# Fitting an antibody to a TipAS antibiotic-recognition domain

Leucine, isoleucine, methionine and tyrosine line much of this site, most of them on helices. A binder has to cover these greasy side chains without crowding them or stranding polar groups away from water. The target is a TipAS antibiotic-recognition domain-containing protein from *Coprococcus hominis*, possibly just one domain of it, and the binder is an antibody Fv.

Target sequence: MKKVLTPTLRNSLSGDAQNLVKRIQEYITQNLYTCTNKILRGLGKMYSGGGDITTNIDAYGGEGTAIFVANAIEIYCDNAE

Starting design: VH: QVQLVQSGAEVKKPGSSVKVSCKASGGTISNYLISWVRQAPGQGLEWMGWIISANDVTNYAQKFQGRVIITADESSNTAYMELNSLKSEDTAVYYCAKSNMLTIIGDGFDFHFYFDIWGQGTMVTVSS VL: DIVLTQTPLSLPVSLGDQASISCRSSQSVFKLIGNTQLHWYLQKPGQSPKLLIYKVSNRFSGVPDRFSGSGSGTDFTLKISRVEAEDLGVYFCSQLLKRLIFTFGAGTKLELK

The predicted pose of the binder on its target:
Amino acid sequence: MKKVLTPTLRNSLSGDAQNLVKRIQEYITQNLYTCTNKILRGLGKMYSGGGDITTNIDAYGGEGTAIFVANAIEIYCDNAE
Amino acid sequence: QVQLVQSGAEVKKPGSSVKVSCKASGGTISNYLISWVRQAPGQGLEWMGWIISANDVTNYAQKFQGRVIITADESSNTAYMELNSLKSEDTAVYYCAKSNMLTIIGDGFDFHFYFDIWGQGTMVTVSS
Amino acid sequence: DIVLTQTPLSLPVSLGDQASISCRSSQSVFKLIGNTQLHWYLQKPGQSPKLLIYKVSNRFSGVPDRFSGSGSGTDFTLKISRVEAEDLGVYFCSQLLKRLIFTFGAGTKLELK
Repeated sequence: MKKVLTPTLRNSLSGDAQNLVKRIQEYITQNLYTCTNKILRGLGKMYSGGGDITTNIDAYGGEGTAIFVANAIEIYCDNAE
Repeated sequence: QVQLVQSGAEVKKPGSSVKVSCKASGGTISNYLISWVRQAPGQGLEWMGWIISANDVTNYAQKFQGRVIITADESSNTAYMELNSLKSEDTAVYYCAKSNMLTIIGDGFDFHFYFDIWGQGTMVTVSS
Repeated sequence: DIVLTQTPLSLPVSLGDQASISCRSSQSVFKLIGNTQLHWYLQKPGQSPKLLIYKVSNRFSGVPDRFSGSGSGTDFTLKISRVEAEDLGVYFCSQLLKRLIFTFGAGTKLELK
């Protein structure tokens, strides 16, 4: 997971980014609740929405991390159609 | 700073319903998991259910399944808990509480499913 | 059903005493991304509960370092190195289960002798 978040590997279209999103969705579904693509899109918007979650993600991964993840989620959900 | 402000105390008769509100300020409710937790007089804490308002995903404790309805209205930044078919055993203080959904720590993403901010509580008394 | 058992239910202390509160789960506490989902709350008289310790041993913001949590598997402990008047109240352990279900222990009342 951390490898995909580094600035040198940030491409929301990349196989690594798409696999990260898939792993997040599978992990949530297996452990917490069924994470449909509709729900996953909502989480992506929450991550990039500018609140505490966005700030915490960017503080760890560097500026733009939350946007990178949100974009990867949208691409993943679009491709599943 | 995020605050959760709940509606005022209620006195209800058995068989009726109550709807308690929980308004967020200093934050946006669609960023949170909102749980409802109750405490009968002199007793411990009992989780009732939660909502993820961003997607209207809910989960209810089995004990309350079929009697509790948890909703949210993003336009008013408010969550609601409705408890139906009230009994005297439902006399309690009802709290709303929030969790953040996701952040990054250490080596990756993490989830913060603990209740970091609580409302002030709403006393609901059910008596005949 | 997964149950959290707290002992003691009442813990009388003098100010300045060390206090130790136990929380035992009937099954190993759920780990989410490698983190054990066992938390501690303090409810002071007439107040809402407040988060004290999260994920076994992490102090929440503003919590004094006289509070410490420890444990693994099924057995967890909250310690207060020197009890102050502001520490009096009821301590609850809590855990997150799969399917994002929450449970609480029955509470431990920390009170003056």

Every structure and outcome here is computed, and none is measured. Numbering runs sequentially along each chain. Binder residues are marked VH or VL, and all others belong to the target. Each step makes one substitution in the incumbent, the best design so far.

## VH Gly108Val

VH Gly108, in CDR-H3, only grazes Tyr60. How would a version with valine here compare in affinity?

Predicted affinity is roughly unchanged, and the incumbent stays. The variant's pose is too uncertain to say what the valine touches.

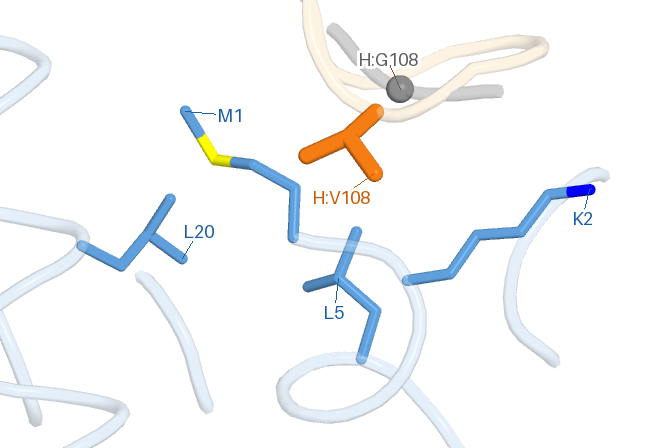
VH Gly108Val with target Met1, Lys2, Leu5 and Leu20, showing the old side chain in gray, the new one in orange and the target's residues in blue. Only one of the repeated predictions is pictured each time, with dashes for its possible hydrogen bonds; a bond that most other predictions lack is treated as absent in the text.

## VH Gly108Ser

Serine puts a small polar side chain at the same spot near Tyr60. Does this variant bind more tightly?

No, modelled binding is essentially the same, so glycine remains. The pose is again unreliable, leaving no structural explanation.

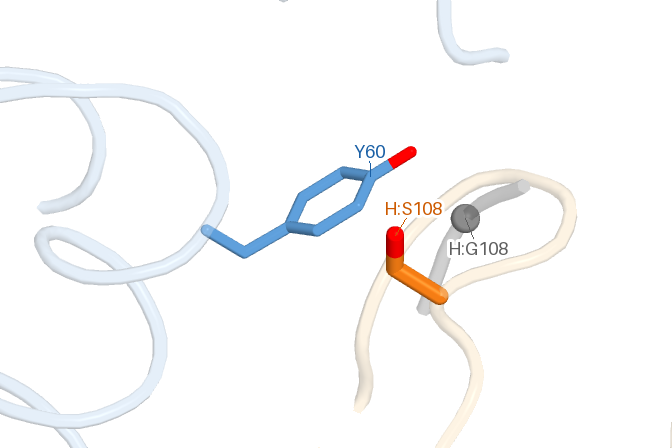
VH Gly108Ser laid onto the earlier design's pose, with target Tyr60.

## VH Ala54Phe

VH Ala54, in CDR-H2, has no lasting contact with the target. How does phenylalanine look for binding?

Promising: predicted binding improves, and this becomes the incumbent. The ring lies against Gly42, Leu43 and Met46, while VH Leu102 shifts from Tyr47 to Ile28. Glycine leaves an open spot on a helix, and the ring probably covers nonpolar surface that alanine cannot reach.

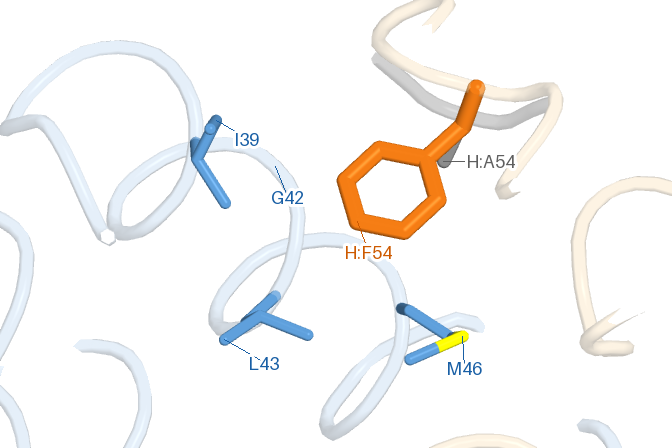
VH Ala54Phe with target Ile39, Gly42, Leu43 and Met46.

## VH Asn31Arg

VH Asn31, in CDR-H1, rests against Met46 and Ile53. Does arginine retain, exceed or fall short of the incumbent's binding?

It is predicted to retain it, and asparagine stays. Arginine gives up that packing for a hydrogen bond to the Gly50 backbone, and VH Trp50 loses touch with Tyr33. The gain and losses may simply cancel.

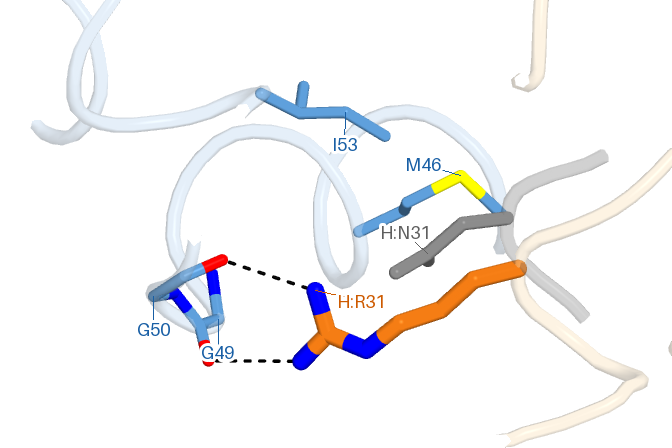
VH Asn31Arg with target Met46, Gly49, Gly50 and Ile53.

## VH Ile105Leu

VH Ile105, in CDR-H3, leans on Tyr47. Is its isomer leucine an upgrade?

No, the prediction is a sideways move, so the incumbent holds. Leucine reaches Ile24 and Val69 as well as Tyr47, but touching more residues need not mean a better fit.

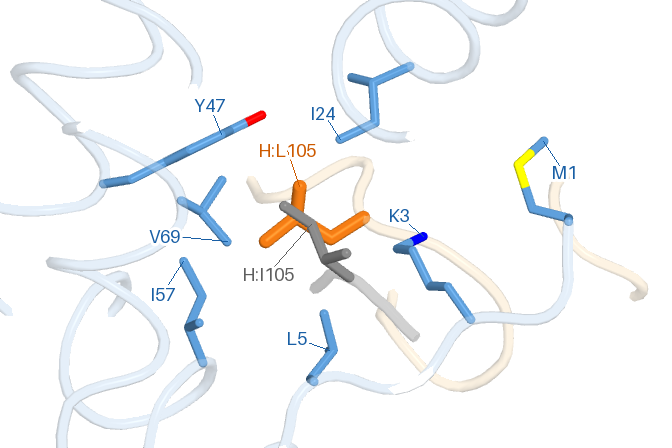
VH Ile105Leu with target Met1, Lys3, Leu5, Ile24, Tyr47, Ile57 and Val69.

## VH Asn55Leu

VH Asn55, in CDR-H2, sits against Ile39, and in the starting design it also hydrogen-bonds to that residue's backbone. Is leucine likely to harm binding?

No, it is predicted to help greatly, and it joins VH Phe54 in the incumbent. Leucine contacts Ile39, Gly42, Leu43 and Met46, while the neighboring ring trades Leu43 for Lys45. Burying an amide costs it its bonds to water, so a hydrocarbon of similar size probably suits this greasy patch much better.

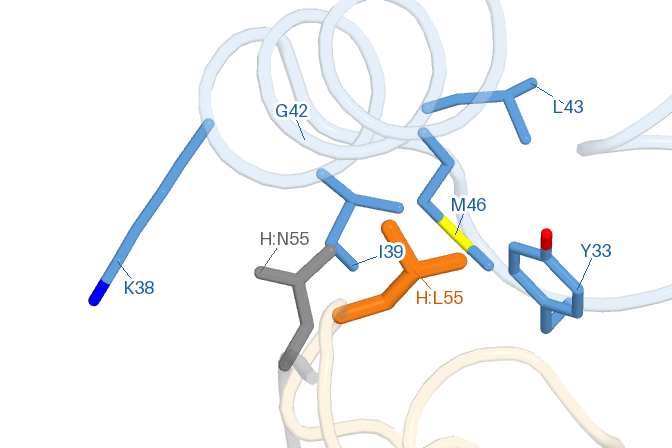
VH Asn55Leu with target Tyr33, Lys38, Ile39, Gly42, Leu43 and Met46.

## VH Phe54Tyr

VH Phe54 now covers Gly42, Lys45 and Met46. How would affinity compare with tyrosine in its place?

Computed affinity is comparable, and phenylalanine is kept. Tyrosine touches the same residues, although VH Thr103 slips off Ile53. The ring seems to do the work, with the hydroxyl merely tolerated.

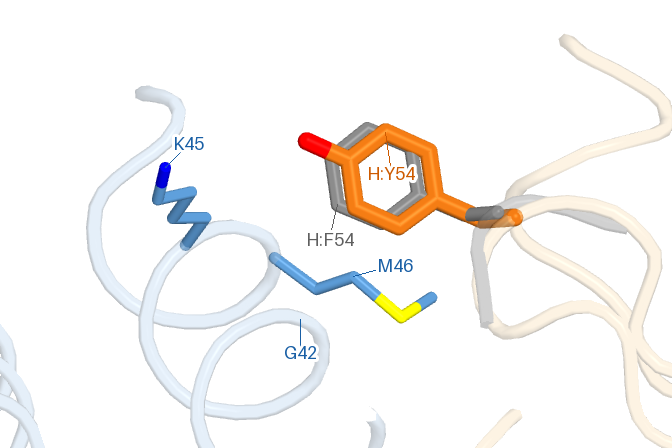
VH Phe54Tyr with target Gly42, Lys45 and Met46.

## VH Leu102Tyr

VH Leu102, in CDR-H3, presses against Ile28. Does the tyrosine variant bind more tightly?

Yes, it is predicted to, and it takes over as the incumbent. Tyrosine keeps Ile28 and adds Leu32, Tyr33 and Leu43. It also hydrogen-bonds to Tyr33, and a backbone hydrogen bond links it to Tyr47. The larger ring likely fills space that leucine leaves empty, though this step cannot separate the packing from the hydrogen bonds.

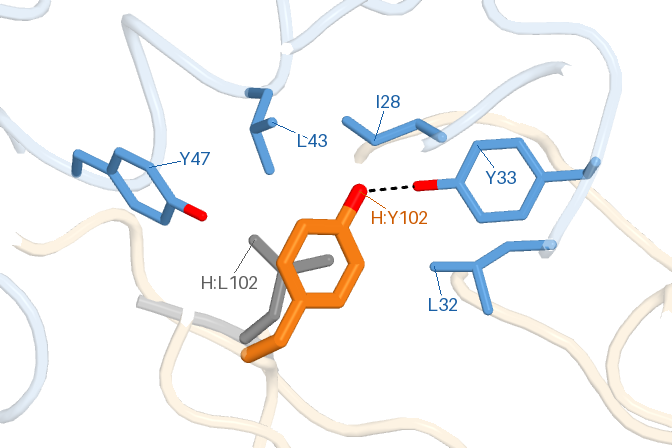
VH Leu102Tyr with target Ile28, Leu32, Tyr33, Leu43 and Tyr47.

## VH Gly106Tyr

VH Gly106, in CDR-H3, just brushes Val4 and Leu20. How does tyrosine look here?

Unremarkable: predicted binding is unchanged, so glycine stays. The ring finds no stable partner on the target, which presumably leaves its bulk with nothing to contribute.

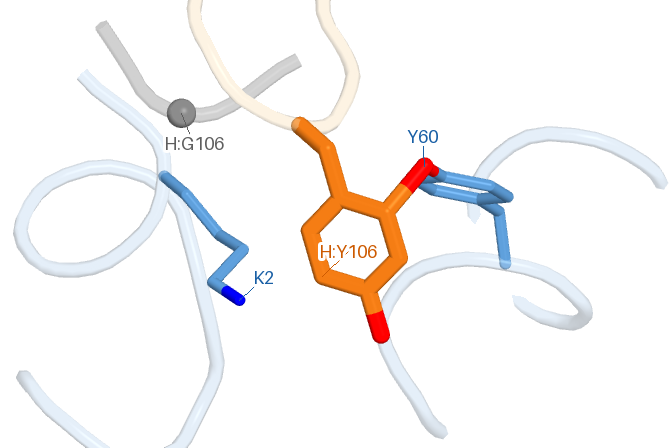
VH Gly106Tyr with target Lys2 and Tyr60, the old binder laid onto the new pose.

## VL Lys98Met

VL Lys98, in CDR-L3, skims Gln30 and Asn31. Does methionine exceed, match or fall short of the incumbent?

It matches it in the model and is not adopted. Methionine meets the same residues just as lightly, suggesting that the charge matters little at this polar edge.

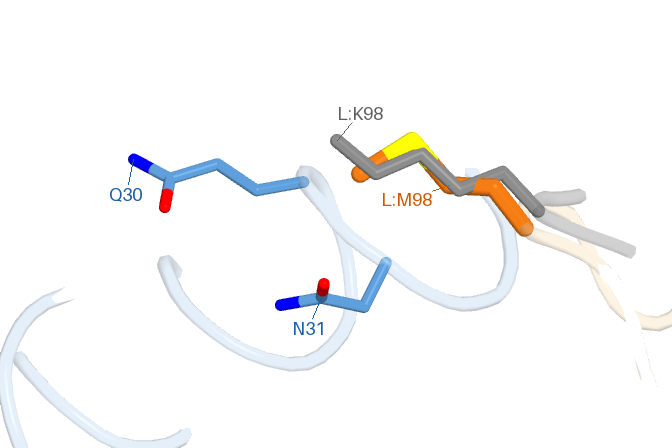
VL Lys98Met with target Gln30 and Asn31.

## VH Asp110Lys

VH Asp110, in CDR-H3, makes no consistent contact with the target. Is reversing its charge with lysine an upgrade?

No, predicted binding stays level, and the incumbent stands. Lysine also fails to engage the target, so the position probably faces solvent.

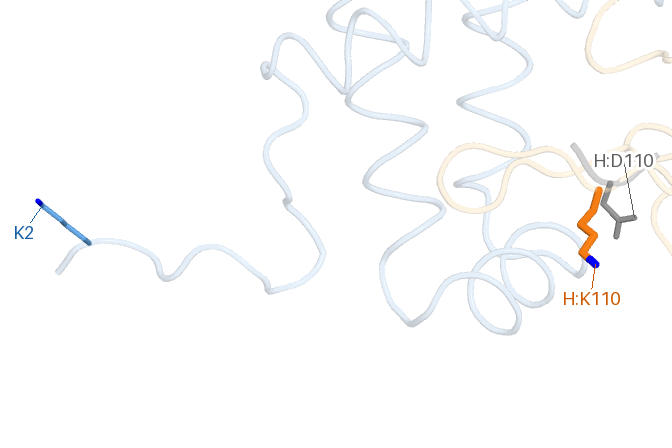
VH Asp110Lys with target Lys2.

## VH Asp110Glu

Glutamate keeps the charge of that unengaged aspartate and lengthens it by one carbon. Is this likely to be harmful?

No, it is expected to be neutral, and aspartate remains. Glutamate finds no regular partner either. Elsewhere, VH Ile104 gains a backbone hydrogen bond to Tyr47 and VL Lys98 settles against Asn31, with no evident benefit.

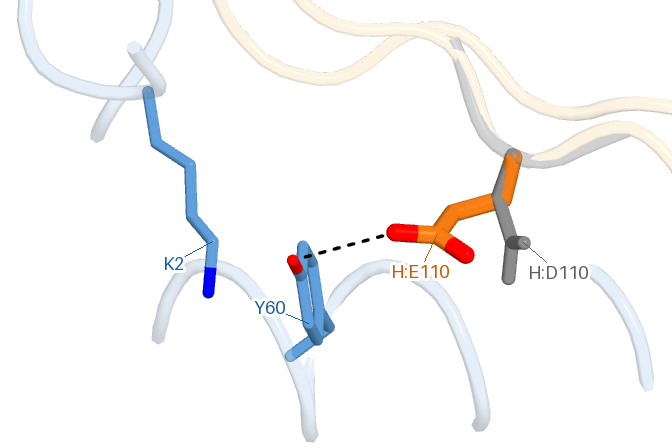
VH Asp110Glu with target Lys2 and Tyr60.

## VH Leu55Gln

VH Leu55 nestles among Ile39, Gly42, Leu43 and Met46. How would affinity compare with glutamine there?

Predicted affinity is lower, so leucine stays. Glutamine touches only Ile39 and hydrogen-bonds to its backbone, much like the original asparagine. VH Phe54 loses Lys45 and VH Tyr102 loses Leu32, while VH Ile52 picks up Tyr33. The hydrogen bond apparently cannot make up for the lost nonpolar packing.

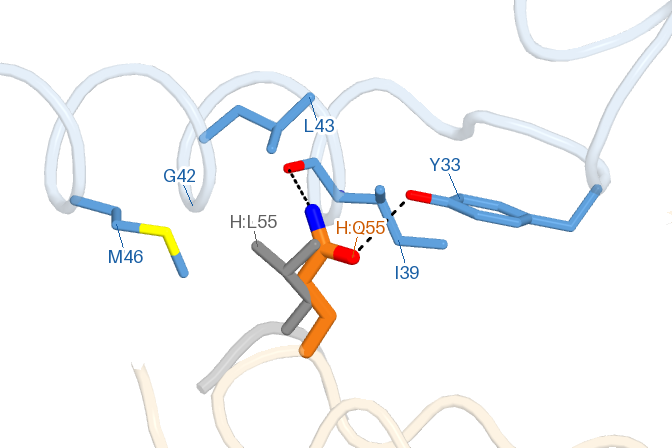
VH Leu55Gln with target Tyr33, Ile39, Gly42, Leu43 and Met46.

## VH Phe113Arg

VH Phe113, in CDR-H3, lies against Leu32. Does the arginine variant bind more tightly?

No, modelled binding is weaker, and the incumbent is unchanged. Arginine holds no contact with the target, and the loop's other contacts reshuffle. VH Tyr102 loses Leu43 and its backbone hydrogen bond to Tyr47, VH Ile104 moves from Tyr47 to Tyr27, and VH Thr103 and VH Ile105 meet Tyr47. Phenylalanine may both cover Leu32 and brace the loop, jobs that a flexible, charged side chain does poorly.

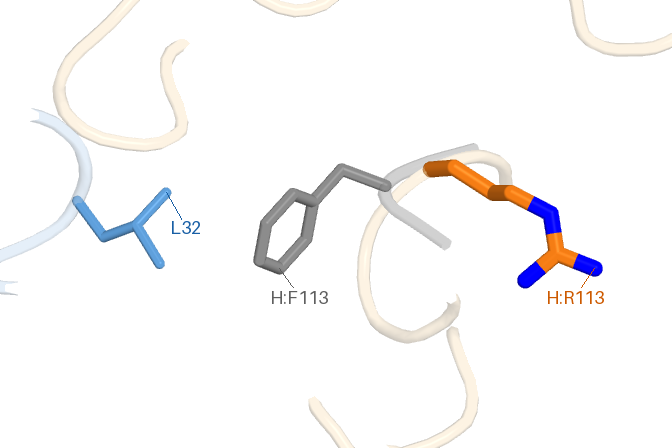
VH Phe113Arg with target Leu32.

## VH Leu55Tyr

Tyrosine offers a larger, aromatic side chain where VH Leu55 meets Ile39, Gly42, Leu43 and Met46. How does that look for binding?

Very poor: predicted binding deteriorates sharply, and leucine is retained. Tyrosine keeps Ile39, Gly42 and Leu43 but loses Met46, while VH Ile52 gains Tyr33. These modest changes do not explain so large a drop. Possibly the rigid ring and its hydroxyl fit badly in a spot suited to a compact hydrocarbon.

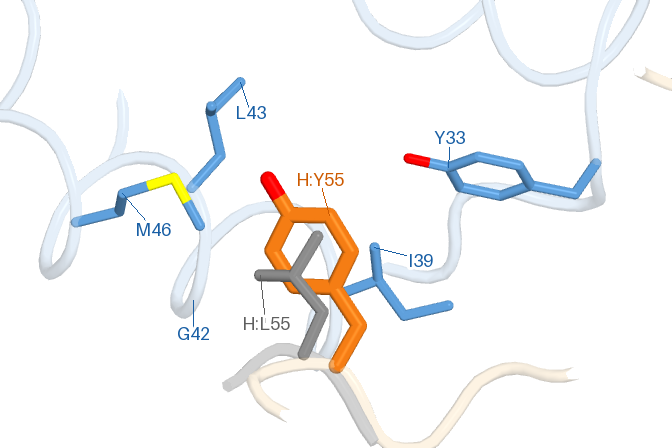
VH Leu55Tyr with target Tyr33, Ile39, Gly42, Leu43 and Met46.

## The resulting design

The best design carries VH Ala54Phe, VH Asn55Leu and VH Leu102Tyr. It is predicted to bind far better than the starting design, and its interface is modelled with confidence.

Final design: VH: QVQLVQSGAEVKKPGSSVKVSCKASGGTISNYLISWVRQAPGQGLEWMGWIISFLDVTNYAQKFQGRVIITADESSNTAYMELNSLKSEDTAVYYCAKSNMYTIIGDGFDFHFYFDIWGQGTMVTVSS VL: DIVLTQTPLSLPVSLGDQASISCRSSQSVFKLIGNTQLHWYLQKPGQSPKLLIYKVSNRFSGVPDRFSGSGSGTDFTLKISRVEAEDLGVYFCSQLLKRLIFTFGAGTKLELK

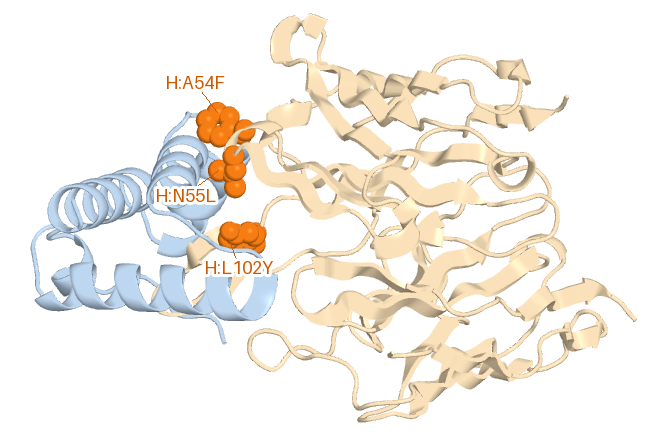
The whole final complex, with the target in pale blue, the binder in pale orange and the side chains that differ from the start as orange spheres.

## What this target wants

The predictions favor close nonpolar coverage of the helix running from Ile39 to Met46. VH 55 is the most demanding position tested, preferring leucine to asparagine, glutamine and tyrosine. Beside it, VH 54 favors an aromatic ring over Gly42, and phenylalanine and tyrosine serve about equally.

In CDR-H3, the predictions favor tyrosine at VH 102, where it spans Ile28, Leu32, Tyr33 and Leu43 and makes hydrogen bonds, and phenylalanine at VH 113 against Leu32. VH Phe109, VH Phe111, VL Leu32, VL Ile33 and VL Leu100 cover more of the stretch from Ile24 to Tyr33, although no step tests them.

The modelled changes to avoid are an amide or a bulky tyrosine at VH 55 and arginine at VH 113. The substitutions tried at VH 31, 105, 106, 108 and 110 and at VL 98 make little predicted difference. Added bulk appears to pay only where it fits snugly against the target's nonpolar surface.